Scientist: The target is a ubiquitin-like domain-containing protein from Agaricomycetes.

Target sequence: MADESEDVKPKLNLVVNYEGNHITVKVKANMAFKKIFEAAEKRFGKEPGTFKFVHEGQRLNAMDTPAQREMEDGDMIDAVLEQLGGGR

Starting minibinder: SEEEEEKALDRIEDKFDAVVFEEEIGGETKYFLYLGTPDSDIIGLFGFKRIGDPYDSEEDIVELIENMSEEDIEELKEEVKEYLEEEAANE

The two are predicted to dock like this:
Amino acid sequence: MADESEDVKPKLNLVVNYEGNHITVKVKANMAFKKIFEAAEKRFGKEPGTFKFVHEGQRLNAMDTPAQREMEDGDMIDAVLEQLGGGR
Amino acid sequence: SEEEEEKALDRIEDKFDAVVFEEEIGGETKYFLYLGTPDSDIIGLFGFKRIGDPYDSEEDIVELIENMSEEDIEELKEEVKEYLEEEAANE
Repeated sequence: MADESEDVKPKLNLVVNYEGNHITVKVKANMAFKKIFEAAEKRFGKEPGTFKFVHEGQRLNAMDTPAQREMEDGDMIDAVLEQLGGGR
Repeated sequence: SEEEEEKALDRIEDKFDAVVFEEEIGGETKYFLYLGTPDSDIIGLFGFKRIGDPYDSEEDIVELIENMSEEDIEELKEEVKEYLEEEAANE
């Protein structure tokens, strides 16, 4: 009997916070963070690579996915401006 | 419902990178549909196009997607691709 796997593309609601502005993003759990970050940066009017994205105190790698980081529905990601132009 | 939204998004996610934003604006919750090209043969082409105006509910987005024919979806795919190519060219 075939397994009734209703959805092989699980989706997550992730909350992105930038300077107190919260948006909820519904994405595939296997979508690379890079694309999620680009979408969030576009929504907040920033160029790609402007933000550092942190979850529970750990910087997220753009090449990973929410599934690989074992993120759960409703998890929060903090978007923080990357250090720019300083200290050279 | 969330189940219906997931099913609708599944229908188009083979053709798009789909992102739905939920945001409170003026005390009202609004939903935004953003579509990008999937990880694809267009190397270096990144970004998303907002589809339509902000929506009042997730069900409005579901209805939009469910009412699209396969032809409508292919036309939208081309529209998104052209939009993103134009954004990249404006550098």

Colleague: Every structure and binding outcome here is a computational prediction, and none comes from an assay.

Scientist: The first mutant combines V20->E and E23->S in the binder's first strand. V20 pairs its backbone with target K26, while E23 rests against target I23 and forms a salt bridge with R43. Is this mutant expected to bind less well than the start?

Colleague: Yes, it is predicted to bind more weakly, so the starting design remains the baseline. No reliable bound arrangement emerges. Losing the salt bridge may matter, but the two replacements cannot be judged separately.

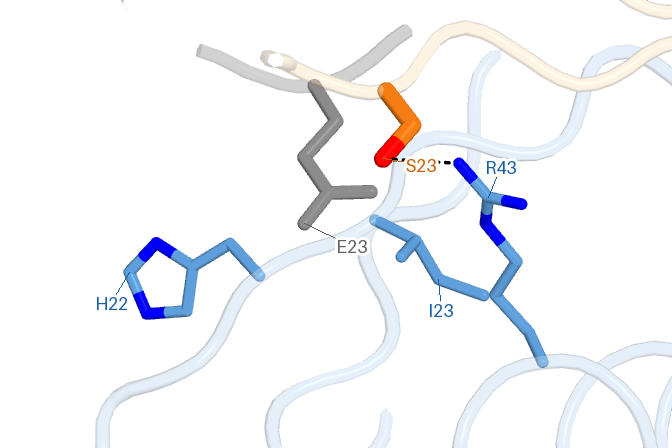
Binder E23->S beside target H22, I23 and R43, with the old side chain gray, the new one orange and target residues blue. Throughout, dashed lines are the polar contacts of just the one model drawn; only those that persist from model to model count as bonds in the text.

Scientist: Binder E3, in the first helix, has no lasting contact with the target. Briefly, E3->Y and predicted binding?

Colleague: Essentially no effect, and the baseline stays. In this background the tyrosine finds no steady partner either, which probably explains it.

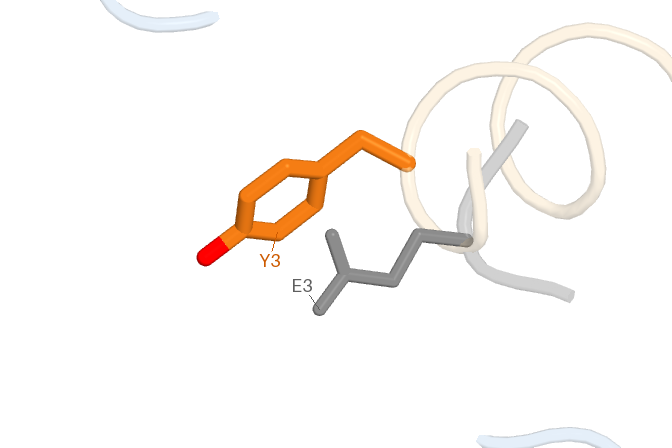
Binder E3->Y, with no target residue near enough to draw.

Scientist: Binder D17, in the first strand, lies against target M31 and K35 and pairs with that lysine's charge. True or false: D17->R would boost predicted affinity.

Colleague: False; predicted affinity goes down, so D17 stays. The mutant cannot be placed with confidence. Arginine likely turns an attraction to target K35 into repulsion.

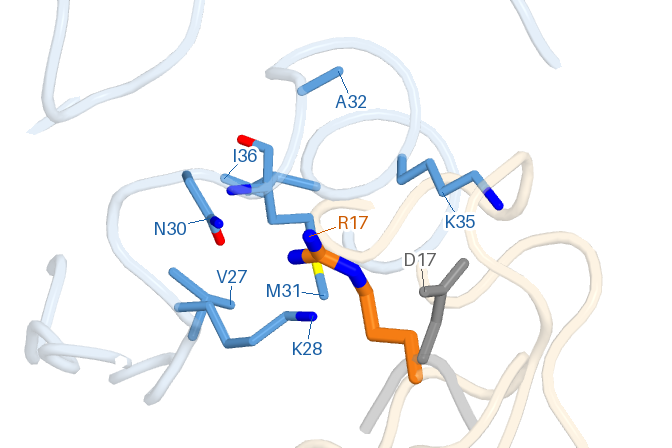
Binder D17->R laid onto the baseline's pose, near target K28, M31 and K35.

Scientist: Binder E6, in the first helix, touches target K11 and hydrogen-bonds to it through its own backbone. True or false: E6->D is predicted to make a weaker binder.

Colleague: False, it is predicted to be stronger and becomes the baseline. D6 still touches target K11 and adds a salt bridge to K26, while binder D41 gains one to target K34. The shorter side chain may position the same negative charge better.

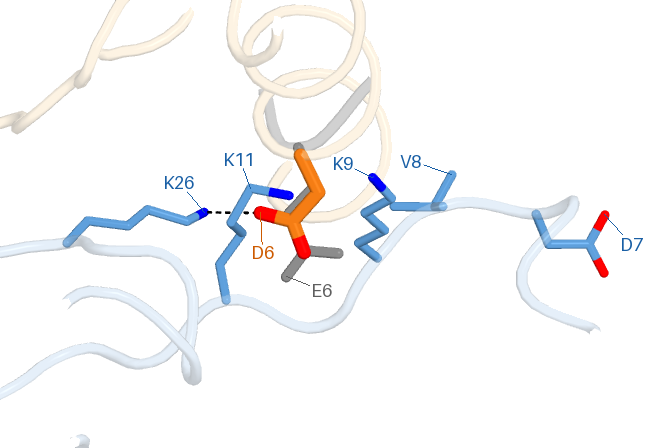
Binder E6->D among target V8, K9, K11 and K26.

Scientist: Binder E3 still has no steady partner. A basic question, but what does E3->Y do to computed affinity with D6 in place?

Colleague: It raises predicted affinity, and Y3 joins the baseline. The ring now lies against target V8, and binder D6 gains a hydrogen bond to the backbone of target K11. Perhaps D6 seats the helix so that tyrosine can reach the valine. A replacement's value can depend on its neighbours.

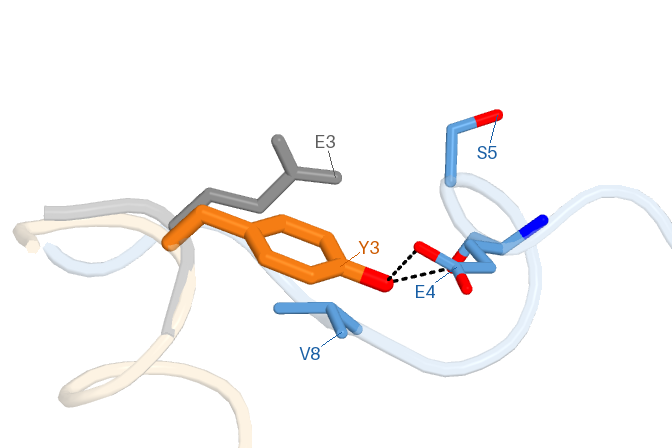
Binder E3->Y near target E4, S5 and V8.

Scientist: Binder D6 now contacts target P10, K11 and K26, while F46, in a binder loop, grazes target K34 and E38. Judge D6->G with F46->Y: does modelled binding drop?

Colleague: Yes, predicted binding drops sharply, and neither is kept. There is no dependable pose to inspect. Glycine removes the carboxylate and tends to loosen helices, although the tyrosine could also contribute.

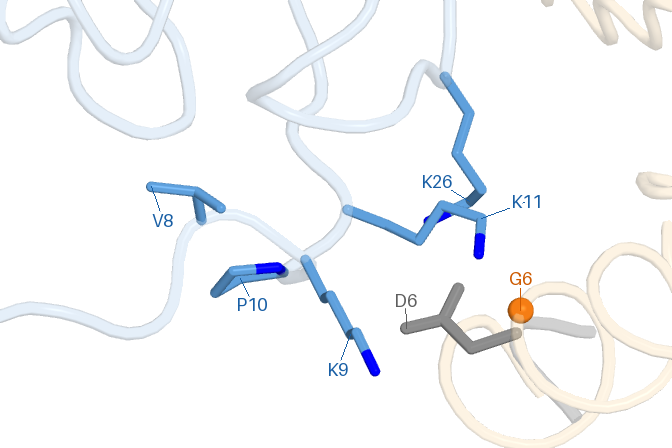
Binder D6->G beside target P10, K11 and K26.

Scientist: Next, F46->Y comes with V19->Y. In the binder's first strand, V19 nestles against target V27, M31 and A39. Would this mutant be expected to bind less well than the baseline?

Colleague: Yes, it is predicted to bind far less well, so both are dropped. No convincing complex forms in the prediction. Tyrosine may be too large for valine's hydrophobic niche, but this mutant shares F46->Y with the previous one, so the blame is uncertain.

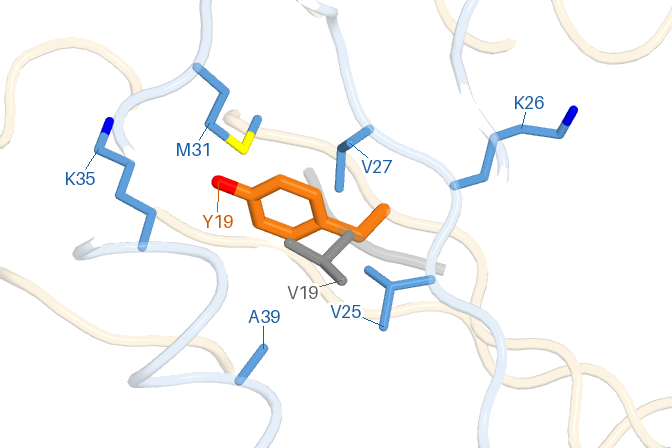
Binder V19->Y among target V27, M31, K35 and A39.

Scientist: Binder E22, in the same strand, pairs backbone to backbone with target T24. In brief, E22->G and computed binding?

Colleague: No appreciable effect is predicted, and E22 stays. Glycine preserves the pairing and adds backbone hydrogen bonding to target T24, while binder E2 gains a hydrogen bond to target N13. The main chain seems to do the work here.

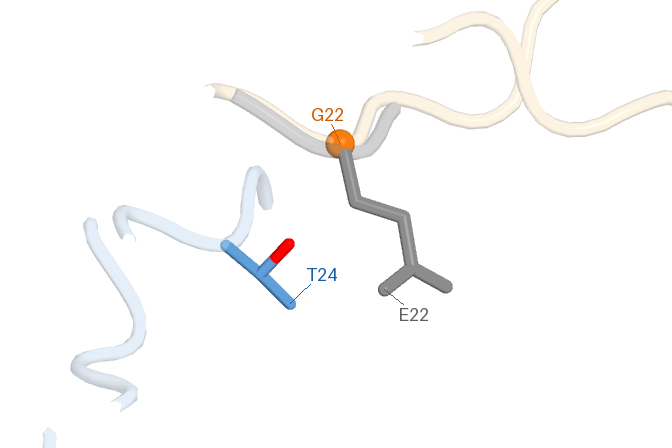
Binder E22->G opposite target T24.

Scientist: Back to binder F46, at the fringe of target K34 and E38. True or false: F46->I alone would increase predicted affinity.

Colleague: False; computed affinity stays level, and the baseline is unchanged. Isoleucine settles against target E38, suggesting that the aromatic ring is dispensable.

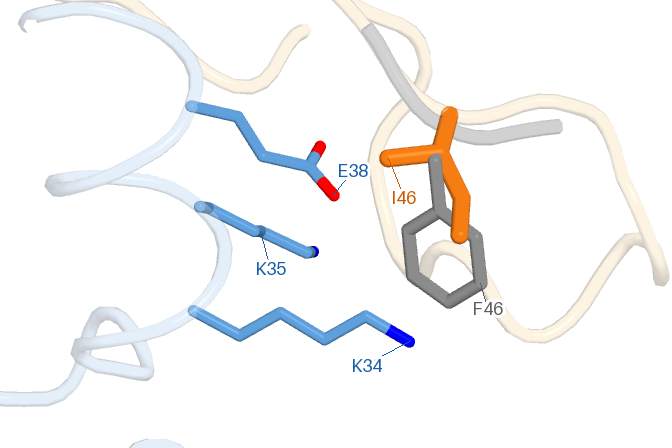
Binder F46->I near target K34, K35 and E38.

Scientist: Binder E5, in the first helix, forms a salt bridge with target K26. True or false: E5->W weakens predicted binding.

Colleague: True, modelled binding weakens, and W5 is not kept. Tryptophan leans on target K26, and binder E13 gains a salt bridge to target K28. However, binder D6 loses its bridge to target K26, binder K7 leaves target V8, and binder D10 loses its hydrogen bond to the backbone of target K9. The bulky ring probably nudges the helix out of place.

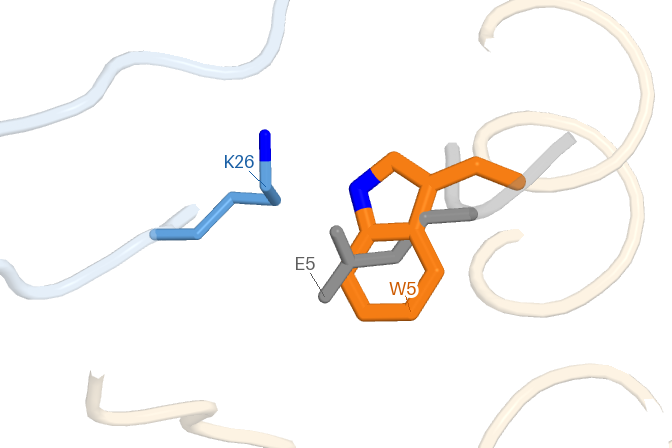
Binder E5->W beside target K26.

Scientist: Binder E2, early in that helix, only brushes target N13 and K26. What does E2->V do to modelled affinity?

Colleague: It leaves predicted affinity about where it is, so E2 remains. Valine just skims target K26, and such marginal contacts presumably offer little to gain or lose.

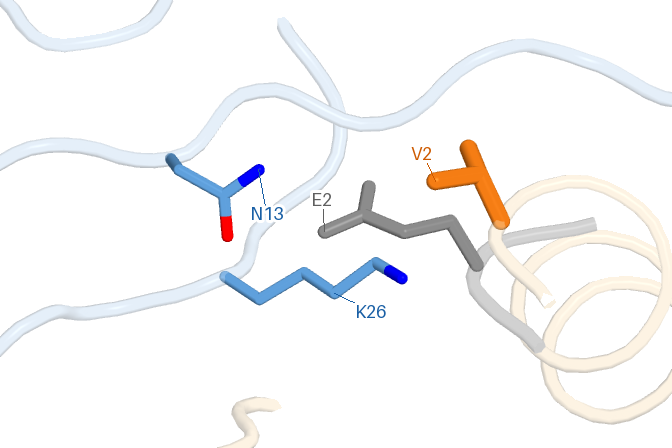
Binder E2->V near target N13 and K26.

Scientist: Binder E5 still has its salt bridge to target K26. Judge E5->L: does computed binding drop?

Colleague: No, predicted binding climbs, making this the baseline. Leucine rests against target K26, and binder Y83 gains packing against target K42. Lysine has a long hydrocarbon stem beneath its charge, and leucine plausibly covers it without the disturbance tryptophan brings.

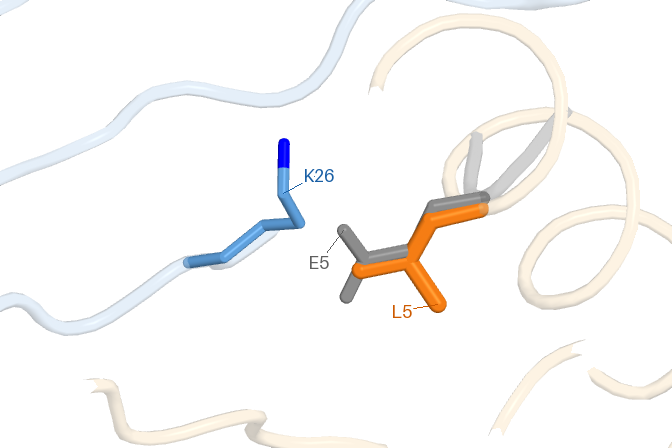
Binder E5->L beside target K26.

Scientist: That Y83, in the binder's third helix, also hydrogen-bonds to target K42. Is the Y83->E mutant expected to bind less well?

Colleague: No, comparable binding is expected, and Y83 stays. Glutamate hardly reaches target K42, but the backbone of binder F48 picks up a hydrogen bond to that lysine, which may compensate.

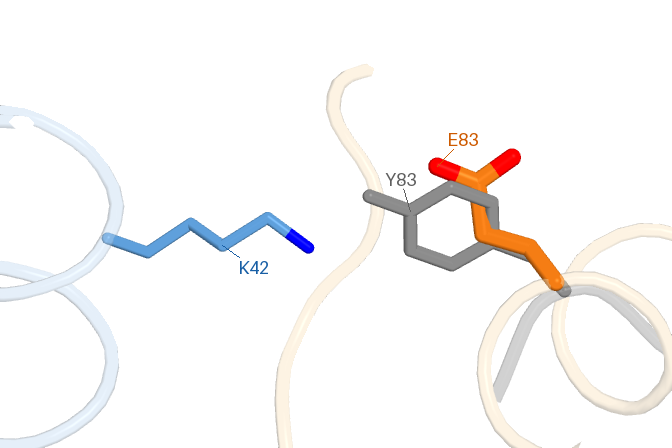
Binder Y83->E near target K42.

Scientist: Binder F21, in the first strand, contacts target I23, V25, A39, A40 and R43, while binder F46 still grazes target K34 and E38. Briefly, F21->I plus F46->S and modelled binding?

Colleague: The pair improves predicted binding, and both enter the baseline. I21 keeps contact with target I23, V25 and R43, S46 remains peripheral, and binder Y3 gains a hydrogen bond to the backbone of target S5. Isoleucine may suit the strand and serine an exposed loop, but the contacts don't clearly explain the gain, and neither replacement can take sole credit.

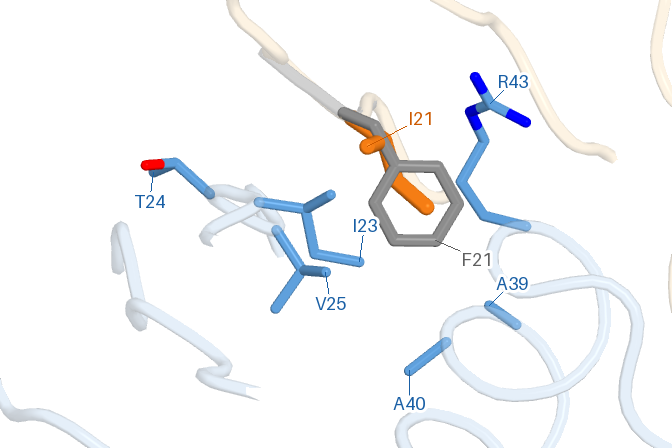
Binder F21->I among target I23, V25, A39, A40 and R43.

Scientist: Binder V20 pairs its backbone with target K26. True or false: V20->Y would boost computed affinity.

Colleague: False; predicted affinity stays level, so V20 remains. Tyrosine keeps the pairing and lies along target K26. Binder E13 gains a salt bridge to target K11 and binder V19 reaches target V25, but binder Y3 loses its bond to target S5. These changes may cancel out.

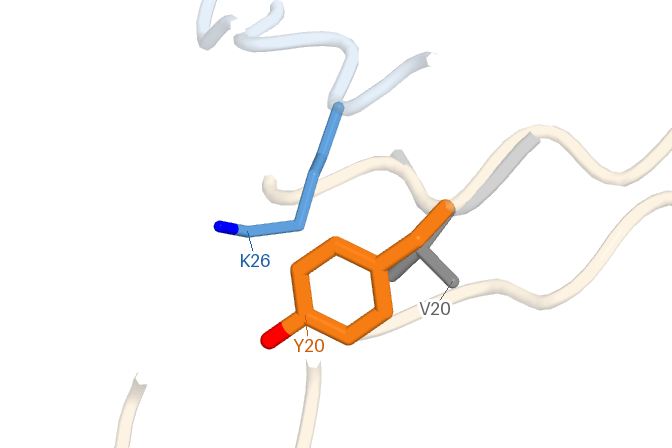
Binder V20->Y beside target K26.

Scientist: Binder E22 still pairs with the backbone of target T24. True or false: the charge reversal E22->K weakens predicted binding.

Colleague: False; computed binding barely shifts, and the baseline stands. The pairing survives, though binder Y3 again loses its bond to target S5. As with glycine, the side chain here appears to matter little.

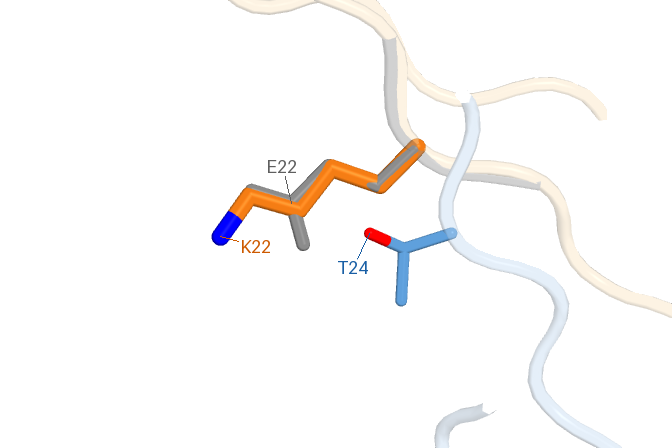
Binder E22->K opposite target T24.

Scientist: Which design ranks best overall?

Colleague: The one carrying E3->Y, E5->L, E6->D, F21->I and F46->S. It is predicted to bind far better than the start, with a confidently modelled interface.

Its sequence: SEYELDKALDRIEDKFDAVVIEEEIGGETKYFLYLGTPDSDIIGLSGFKRIGDPYDSEEDIVELIENMSEEDIEELKEEVKEYLEEEAANE

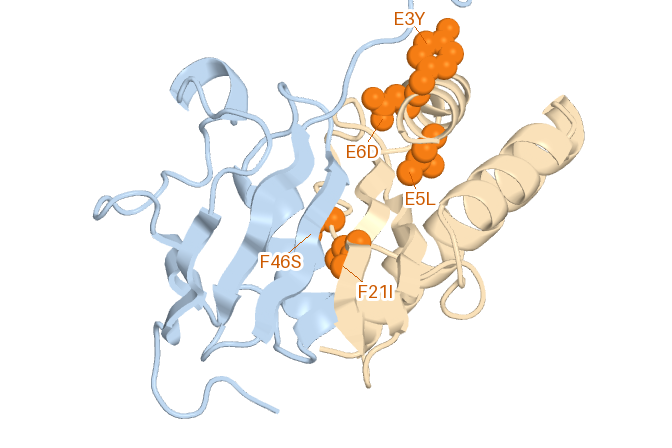
The whole final complex, with the target pale blue, the binder pale orange and side chains that differ from the start as orange spheres.

Scientist: What does this target want from a binder?

Colleague: The predictions favor a strand that pairs with the target's own, joining the backbones of binder positions 20 and 22 to target K26 and T24. Those positions tolerate some side-chain variety. Beside them, compact hydrophobic residues fit: binder V19 against target V27, M31 and A39, and binder I21 against target I23 and V25.

They also favor acidic residues facing this positively charged surface. Binder D6 meets target K26, binder D10 meets target K11, binder D17 meets target K28 and K35, and binder E23 meets target R43. On the binder's first helix, a short acid at 6 works alongside tyrosine at 3 over target V8 and leucine at 5 along target K26. Binder F48 covers the target's helix around K35, E38 and A39, though no mutant tests it.

The predictions argue against a positive charge at binder position 17 and a ring as bulky as tryptophan at 5. With less certainty, because they appear only in pairs, they also disfavor glycine at 6, tyrosine at 19 or 46, and glutamate at 20 with serine at 23.